# Nanobody changes against a Campylobacter RelE/ParE toxin

The target is the RelE/ParE family toxin component of a Campylobacter toxin-antitoxin system.

Target sequence, possibly a single domain: MVIRRTARFNLELKAVFDFIAKDSPSRAQGFISKLLDAVELLSDNPRLGRAITDDKRELIAKGYVIPYLIDKDAIKLLGIYKANEWEA

Starting nanobody, numbered sequentially along the chain: DVQLVESGGGLVQAGGSLRLSCAASGFTFSDYLMYWGRQAPGKGREWVSGIDDDGSDTAYASSVKGRFTISRDNAKNTLYLQMNNLKPEDTALYYCAKDSVPIDSTSTKNFFDYWGQGTQVTVSS

Co-folded model of the target and the binder:
Amino acid sequence: MVIRRTARFNLELKAVFDFIAKDSPSRAQGFISKLLDAVELLSDNPRLGRAITDDKRELIAKGYVIPYLIDKDAIKLLGIYKANEWEA
Amino acid sequence: DVQLVESGGGLVQAGGSLRLSCAASGFTFSDYLMYWGRQAPGKGREWVSGIDDDGSDTAYASSVKGRFTISRDNAKNTLYLQMNNLKPEDTALYYCAKDSVPIDSTSTKNFFDYWGQGTQVTVSS
């Protein structure tokens, strides 16, 4: 399946990069690369994330939650946010 | 060569408005997601807004949502940021950025390719 990014996902991904890059730009690049590698697994494993609705799922990777839609032949990435931000 | 040239910055009073422009060349502008970011003195850079290739999908940082509007004119290879109700905390160097890959790419390559040099926005209280 094809993975498609939204402006929301990309903007939020850039915010993750900047957060880590305050400490180490090289660690930020490595982290984003590994995060996107995990996202790429959805191409062959579209049901890898947990189901939220009939067509919406969430991938949890590297401490972040990535909501996505399965829409025909495409996976649409909807955003990215910290997994533990809402534990309480 | 890829070039991104920002303009439209300046000094403005709080509550005022500015419109930033970014002239793009050296790549097929209509194939890429485009972004505005900013960096205030003594702070890390902050992503402000993004827009998809045809302008139908936009996103904003929570700090500017409802006040800023991103747009693009693909016929003029130009990205815009309309900034309304400006606040002193909006004071920053504003730059446009091009994504490293076209919007339809599934690549996990390096994240950002090009940044402009920026245009200064200073909001007085």
């Amino acid at each position: 399946m094809v993975i498609r990014r939204t402006a929301r996902f990309n903007l939020e991904l850039k915010a993750v990069f900047d957060f880590i890059a305050k400490d180490s730009p090289s660690r930020a690049q490595g982290f984003i690369s590994k995060l996107l590698d995990a996202v790429e697994l959805l191409s062959d494993n579209p049901r890898l994330g947990r189901a939220i609705t009939d067509d919406k799922r969430e991938l949890i990777a590297k401490g972040y939650v990535i909501p996505y839609l399965i829409d025909k032949d495409a996976i649409k990435l909807l955003g990215i946010y910290k997994a533990n931000e809402w534990e309480a | 060569d890829v070039q991104l040239v920002e303009s439209g910055g300046g000094l403005v009073q709080a509550g005022g408005s500015l419109r930033l422009s970014c002239a793009a060349s050296g790549f097929t502008f209509s194939d890429y997601l485009m972004y505005w970011g900013r960096q205030a003195p003594g702070k890390g850079r902050e992503w402000v807004s993004g827009i998809d290739d045809d302008g139908s999908d936009t996103a904003y940082a929570s700090s500017v949502k409802g006040r800023f509007t991103i747009s693009r004119d693909n016929a003029k290879n130009t990205l815009y940021l309309q900034m309304n109700n400006l606040k002193p905390e909006d004071t920053a160097l504003y730059y446009c950025a091009k994504d490293s890959v076209p919007i339809d790419s599934t690549s996990t390559k390096n994240f950002f390719d090009y940044w402009g040099q920026g245009t200064q926005v200073t909001v007085s209280s």

All structures here are generated by computer, and their binding effects are predicted rather than measured.

## Asparagine in place of Phe112

The nanobody's Phe112, in CDR3, has no steady target contact. Asparagine is predicted to be tolerated, leaving binding about level, and the starting design remains the reference. Asn112 finds no partner either, while framework Arg45 loses its salt bridge with target Asp18.

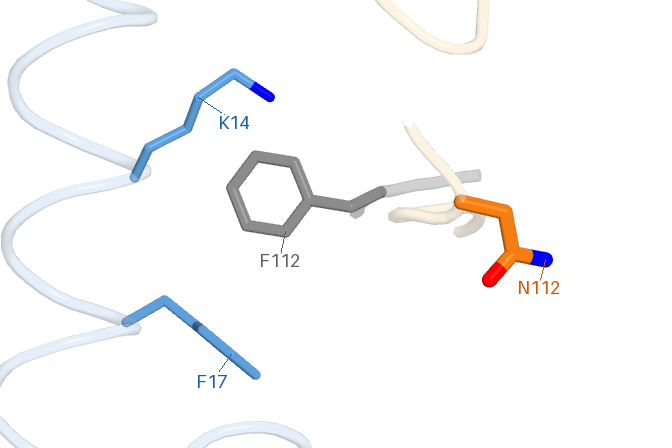
Asparagine (orange) in place of Phe112 (gray), with target Lys14 and Phe17 (blue). Only one of the repeated predictions is pictured each time, with dashes for its possible hydrogen bonds; the text goes by what most predictions agree on, which may be fewer bonds.

## Leucine in place of Asp52

Asp52, in CDR2, only grazes target Ala7. With leucine, predicted affinity is higher, and this mutant becomes the reference. Leu52 packs against that alanine, whose methyl group probably suits a hydrocarbon better than a carboxylate. The gain comes although framework Trp47 loses contacts with target Lys14 and Asp18, and Thr108 with target Leu36.

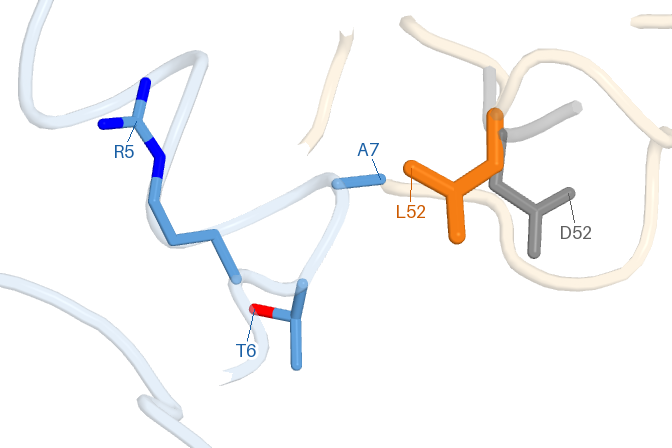
Leucine in place of Asp52, with target Arg5, Thr6 and Ala7.

## Threonine in place of Ile103, tryptophan in place of Asp104, serine in place of Thr106

In CDR3, Ile103 brushes target Arg5 and Asn10, Thr106 brushes target Leu36 and Glu40, and Asp104 has no steady partner. The mutant is predicted to bind worse and is dropped. None of the new residues holds a contact, and the nanobody shifts on the target, perhaps because the loop changes shape.

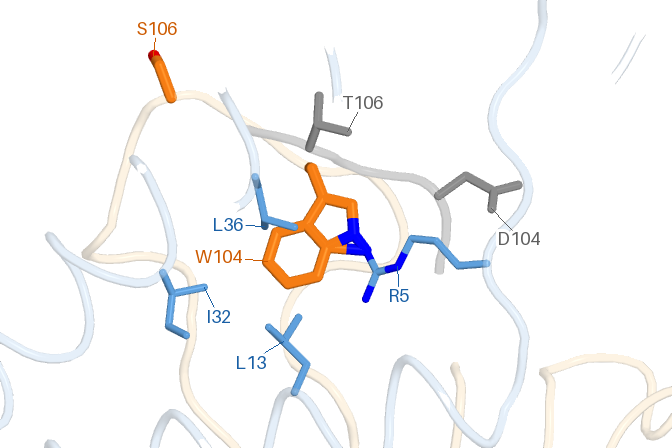
Tryptophan in place of Asp104 and serine in place of Thr106, with target Arg5, Leu13, Ile32 and Leu36.

## Tyrosine in place of Asp57

Asp57, in CDR2, hydrogen-bonds to the backbone of target Ala7. Tyrosine brings a large predicted loss, so aspartate stays. The mutant cannot be placed reliably on the target; a bulky ring may fit poorly where a small carboxylate meets the backbone.

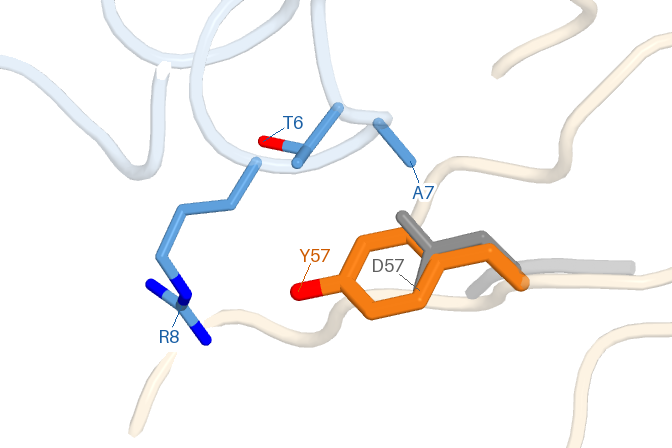
Tyrosine in place of Asp57, overlaid on the reference pose, with target Thr6, Ala7 and Arg8.

## Glutamine in place of Tyr35, histidine in place of Thr106

Tyr35, in CDR1, rests against the helical target residues Leu11 and Lys14, while Thr106 skims target Leu36 and Glu40. The pair is predicted to diminish binding greatly and is discarded. No dependable complex emerges. Losing the tyrosine ring is a plausible cause, though neither change is isolated.

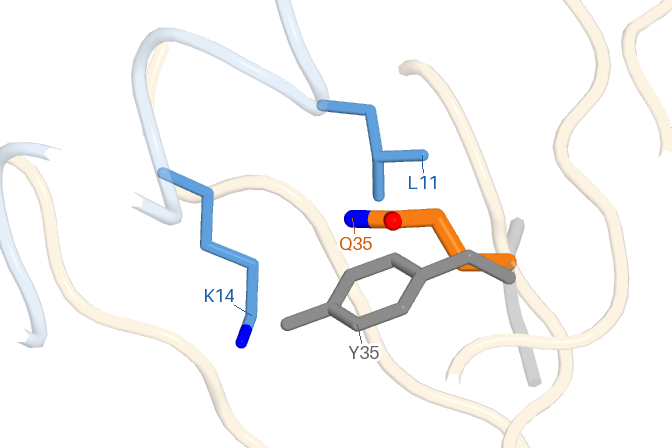
Glutamine in place of Tyr35, with target Leu11 and Lys14.

## Glutamate in place of Asp104

This change lengthens an acidic CDR3 side chain that has no regular target contact. Predicted affinity is lower, and Asp104 is retained. Glu104 forms a salt bridge with target Arg4, and the nanobody's Tyr35 and Trp47 gain contacts too, so the contacts do not explain the loss.

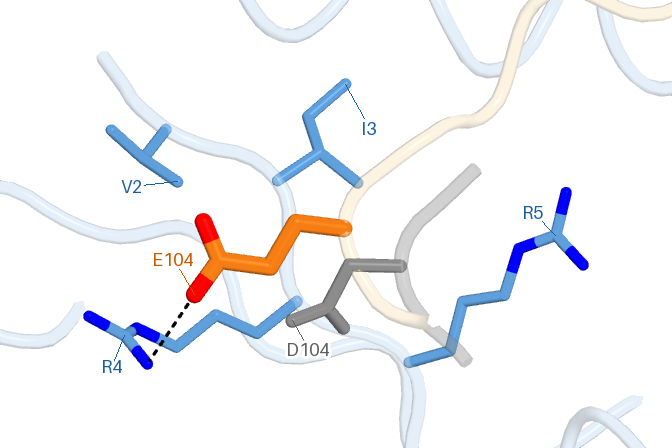
Glutamate in place of Asp104, with target Val2, Ile3, Arg4 and Arg5.

## Aspartate in place of Leu52, isoleucine in place of Thr58, glutamine in place of Val101

Leu52 packs against target Ala7, which its CDR2 neighbour Thr58 only grazes; Val101 in CDR3 holds no contact. The combination is predicted to be damaging and is set aside. In a shifted pose, Asp52 just reaches target Ala7, Ile58 just reaches target Arg8, and Gln101 has no partner. Undoing the earlier leucine change probably contributes.

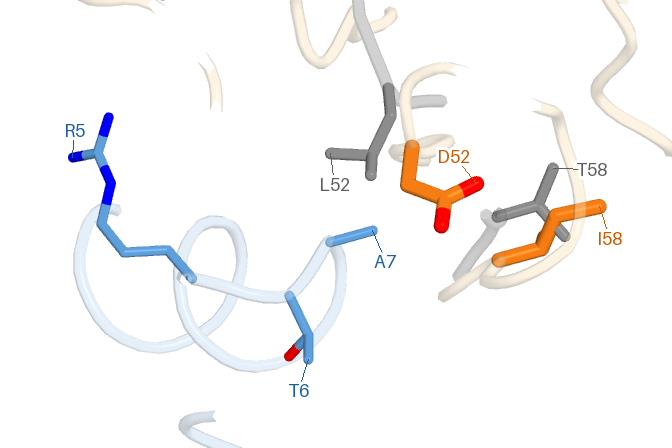
Aspartate in place of Leu52 and isoleucine in place of Thr58, with target Arg5, Thr6 and Ala7.

## Arginine in place of Tyr35, asparagine in place of Phe111

Tyr35 covers target Leu11 and Lys14, and Phe111 in CDR3 lies against target Phe17 and Ile32. This mutant is predicted to bind far worse, so the reference stands. Its position on the target is uncertain. Replacing both rings with polar groups likely costs nonpolar packing, and arginine may also repel target Lys14.

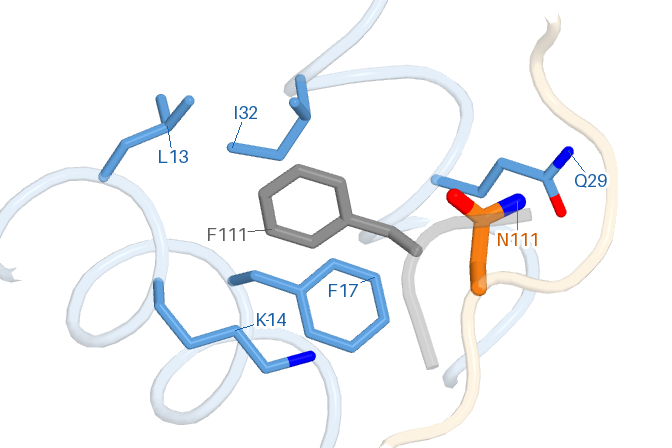
Asparagine in place of Phe111, with target Leu13, Lys14, Phe17 and Ile32.

## Phenylalanine in place of Leu33, proline in place of Ser107, tyrosine in place of Lys109

Leu33, in CDR1, contacts target Ala7 and Asn10, whereas Ser107 and Lys109 in CDR3 have no steady partners. Together the changes are predicted to boost binding, and all three enter the reference.

Phe33 keeps the leucine's contacts and extends to target Leu11 and Lys14. Pro107 and Phe111 now pack against target Leu36, and Tyr109 brushes target Gln29 and Ser33. Leu52 stops packing against target Ala7. Broader coverage of the target's helices probably explains the gain, but the credit cannot be divided.

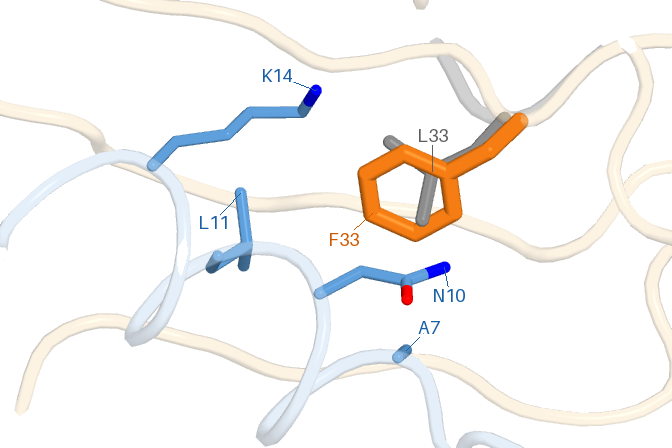
Phenylalanine in place of Leu33, with target Ala7, Asn10, Leu11 and Lys14.

## Glutamate in place of Asp57, alanine in place of Thr108, phenylalanine in place of Tyr109

Asp57 bonds to the target backbone at Ala7. In CDR3, Thr108 lightly touches target Leu36, and Tyr109 target Gln29 and Ser33. The result is a predicted loss, and nothing is kept. Glu57 preserves the bond and adds a salt bridge with target Lys76, the Phe109 backbone bonds to target Gln29, and Ala108 loses touch. These contacts give no clear reason for the decline.

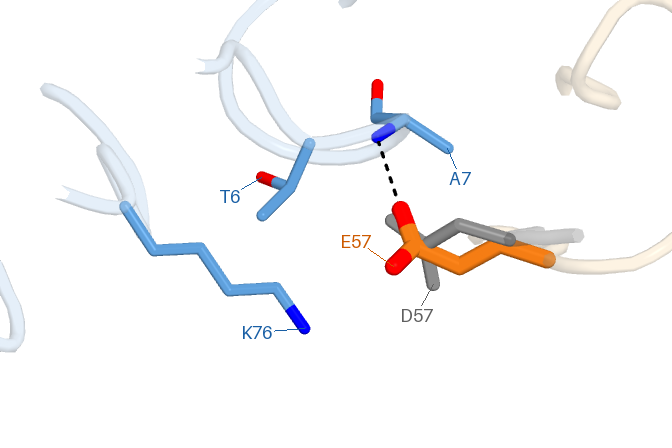
Glutamate in place of Asp57, with target Thr6, Ala7 and Lys76.

## Valine in place of Gly50, glutamine in place of Tyr109, asparagine in place of Asp113

Gly50, in CDR2, skims target Ala7 and Leu11, and Tyr109 skims target Gln29 and Ser33. Asp113, in CDR3, forms a salt bridge with target Lys14. Predicted affinity falls, leaving the reference unchanged.

Val50 packs against target Ala7 and Leu11, while Phe33 loses both, along with target Lys14. Asn113 offers that lysine only a hydrogen bond, and the Gln109 backbone bonds to target Gln29. Crowding of Phe33 and the missing charge pair may both matter.

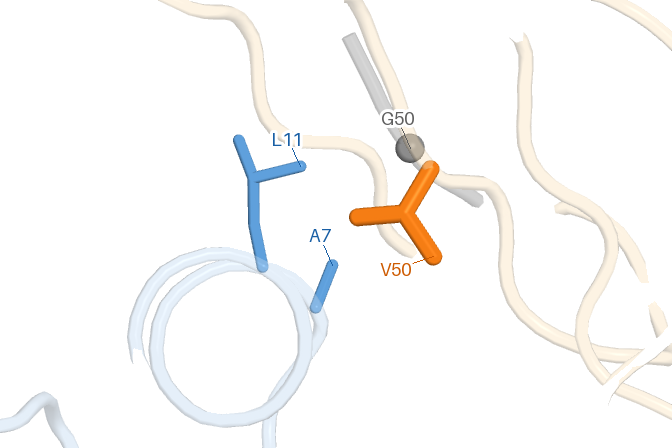
Valine in place of Gly50, with target Ala7 and Leu11.

## Arginine in place of Thr106, glycine in place of Phe112

In the current reference, Thr106 has no steady contact, and Phe112 leans on target Phe17 and Gln29. The pair is predicted to be advantageous and is carried forward.

Arg106 just reaches target Glu40, Gly112 has no partner, and Phe111 leaves target Phe17. Asp99 in CDR3 gains a hydrogen bond to target Asn10. Charge attraction or a loop resettling around the flexible glycine could be responsible.

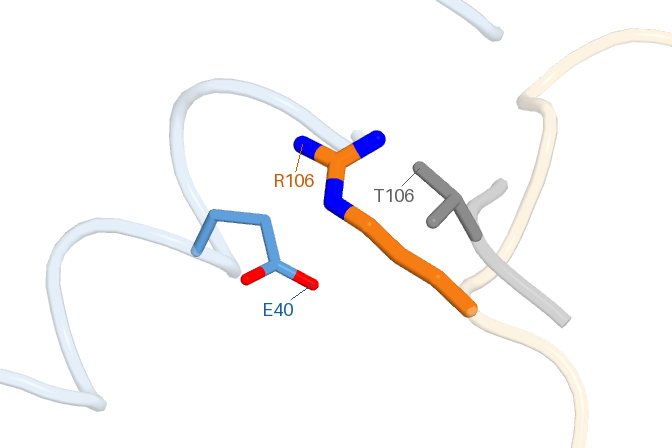
Arginine in place of Thr106, with target Glu40.

## Methionine in place of both Ala59 and Tyr109

Ala59, in CDR2, sits against target Ala7 and Arg8, and Tyr109 now packs against target Ile32. The mutant is predicted to bind worse and is not kept. Met59 additionally reaches target Leu11, but framework Tyr60 loses its backbone hydrogen bond to target Arg8, possibly displaced by the added bulk. Met109 trades target Ile32 for the more polar Ser33.

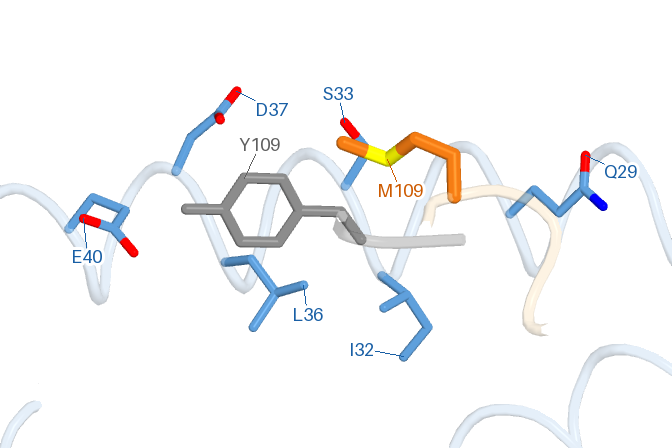
Methionine in place of Tyr109, with target Gln29, Ile32, Ser33 and Leu36.

## Asparagine in place of Gly50, arginine in place of Tyr109

Gly50 lies just within reach of target Ala7 and Leu11, and Tyr109 rests on target Ile32. The changes are predicted to diminish binding and are dropped. The pose shifts, with Asn50 packing against target Ala7 and Leu11 and bonding to target Asn10. Phe33 loses that alanine and leucine, again suggesting competition for space. Arg109 merely brushes target Gln29.

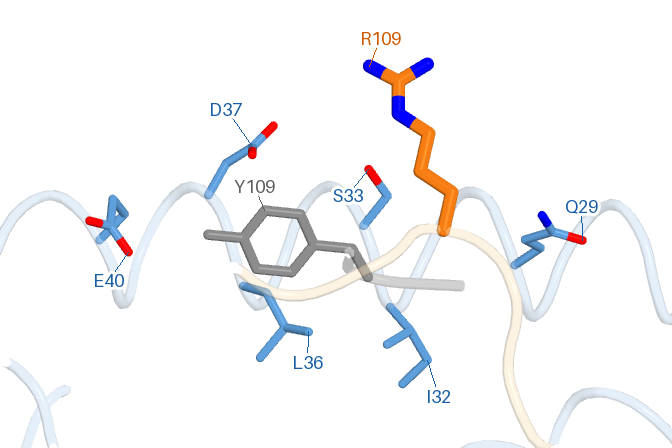
Arginine in place of Tyr109, with target Gln29, Ile32, Ser33 and Leu36.

## Tryptophan in place of Gly50

This single change puts a ring where glycine grazes target Ala7 and Leu11. Predicted affinity is far lower, and glycine stays. No trustworthy pose is found, consistent with there being little room at this position.

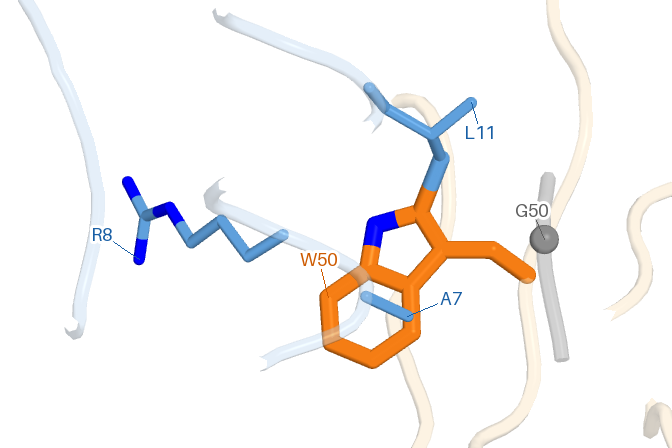
Tryptophan in place of Gly50, with target Ala7, Arg8 and Leu11.

## Leucine in place of Phe33, threonine in place of both Arg106 and Pro107

Phe33 spans target Ala7, Asn10, Leu11 and Lys14. Arg106 grazes target Glu40, and Pro107 packs against target Arg5 and Leu36. A large predicted loss follows, and the reference holds. Leu33 reaches only target Ala7 and Asn10, neither threonine keeps a contact, and Asp99 loses its bond to target Asn10. Thinner packing on both patches is the likely cause.

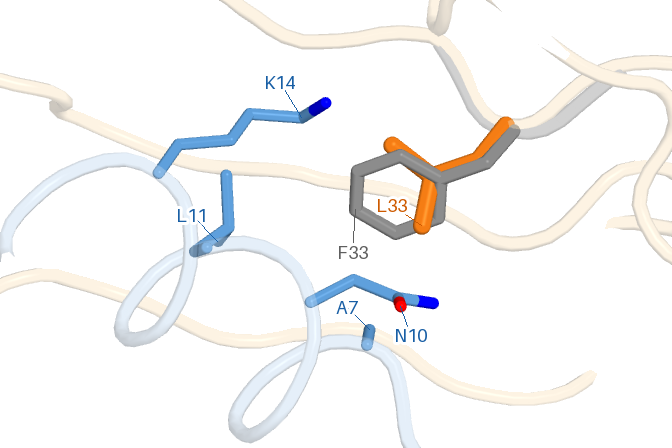
Leucine in place of Phe33, with target Ala7, Asn10, Leu11 and Lys14.

## Tyrosine in place of Phe33, aspartate in place of Tyr35, phenylalanine in place of Tyr109

Phe33 and Tyr35 share target Leu11 and Lys14, while Tyr109 meets target Ile32. The set is predicted to be severely damaging and is discarded. Without a reliable complex the cause is uncertain, but this is another steep decline in a mutant lacking Tyr35.

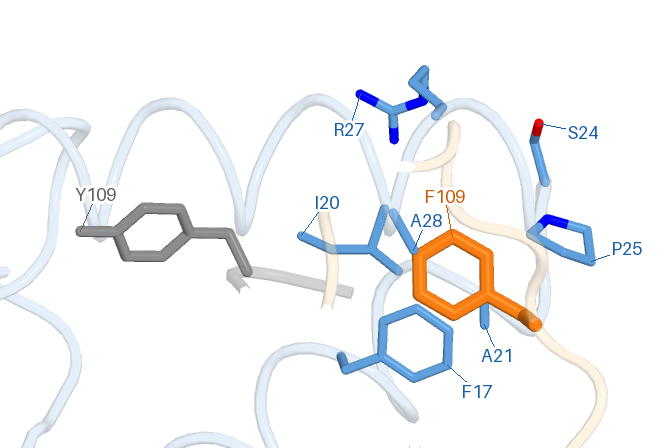
Phenylalanine in place of Tyr109, overlaid on the reference pose, with target Phe17, Ile20, Ala21 and Pro25.

## Histidine in place of Arg106

Arg106 makes only glancing contact with target Glu40. With histidine the nanobody is predicted to bind worse, so arginine remains. His106 packs more closely against the glutamate, but Asp99 loses its bond to target Asn10. Since histidine is mostly neutral, positive charge may matter more here than close packing.

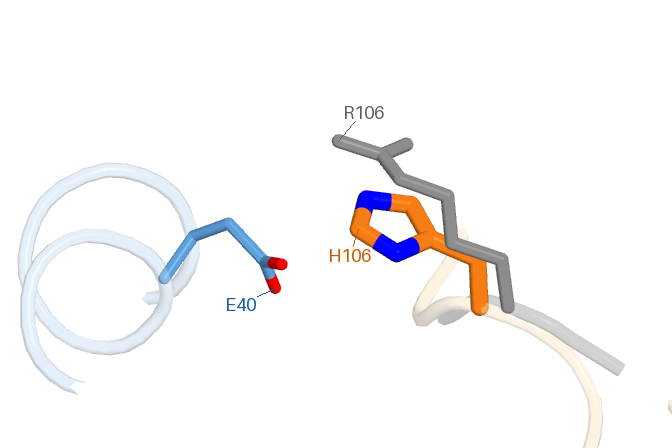
Histidine in place of Arg106, with target Glu40.

## Glutamate in place of Tyr35, tryptophan in place of Ala59, threonine in place of Tyr109

Tyr35 contacts target Leu11 and Lys14, Ala59 contacts target Ala7 and Arg8, and Tyr109 contacts target Ile32. Predicted affinity drops sharply, and none of the changes is adopted. The mutant has no well-defined pose; lost aromatic packing and crowding at position 59 are both plausible causes.

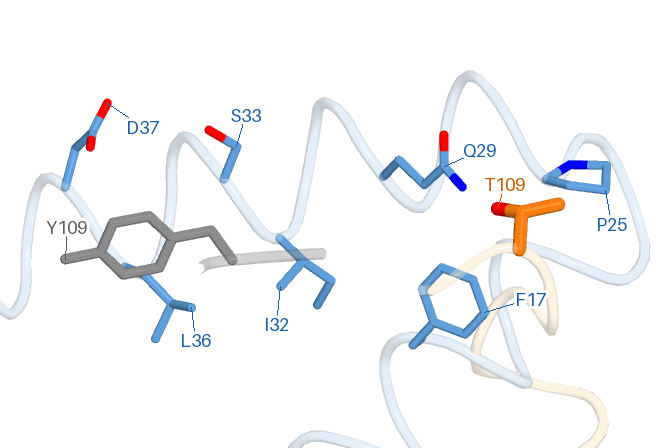
Threonine in place of Tyr109, overlaid on the reference pose, with target Gln29, Ile32, Ser33 and Leu36.

## The final design and what the target favors

The best design carries Phe33, Leu52, Arg106, Pro107, Tyr109 and Gly112. It is predicted to bind far better than the starting nanobody, and its interface is modelled with confidence.

Final sequence: DVQLVESGGGLVQAGGSLRLSCAASGFTFSDYFMYWGRQAPGKGREWVSGILDDGSDTAYASSVKGRFTISRDNAKNTLYLQMNNLKPEDTALYYCAKDSVPIDSRPTYNFGDYWGQGTQVTVSS

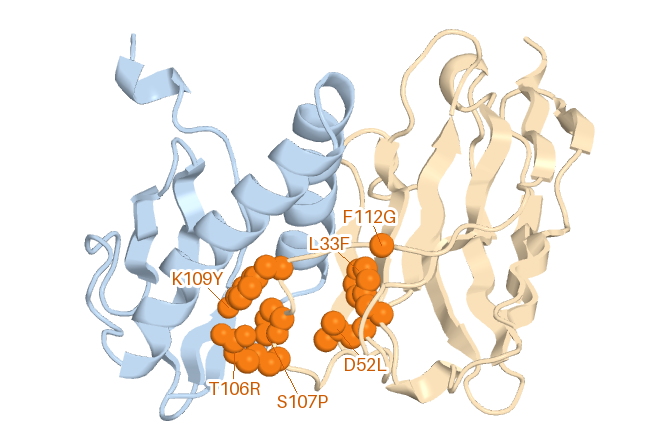
The final complex, with the target pale blue, the nanobody pale orange and the changed side chains as orange spheres.

The predictions favor aromatic cover of the target helix from Ala7 to Lys14, supplied by the nanobody's Phe33, Tyr35 and Trp47. Short acidic side chains surround this patch: Asp57 bonds to the target backbone, Asp99 bonds to target Asn10, and both Asp99 and Asp113 pair with target Lys14. Leucine is preferred to aspartate at nanobody position 52, although its packing does not persist.

CDR3 appears best served by Pro107 against target Arg5 and Leu36, Tyr109 against target Ile32, and a positive Arg106 near target Glu40. Pro107, Tyr109 and Gly112 are supported only in combination with other changes.

The predictions disfavor bulk at nanobody positions 50 and 57. Less directly, they also disfavor enlarging Ala59 or replacing Tyr35 with a polar or charged, nonaromatic side chain. Extra salt bridges to target Arg4 or Lys76 do not ensure a predicted gain.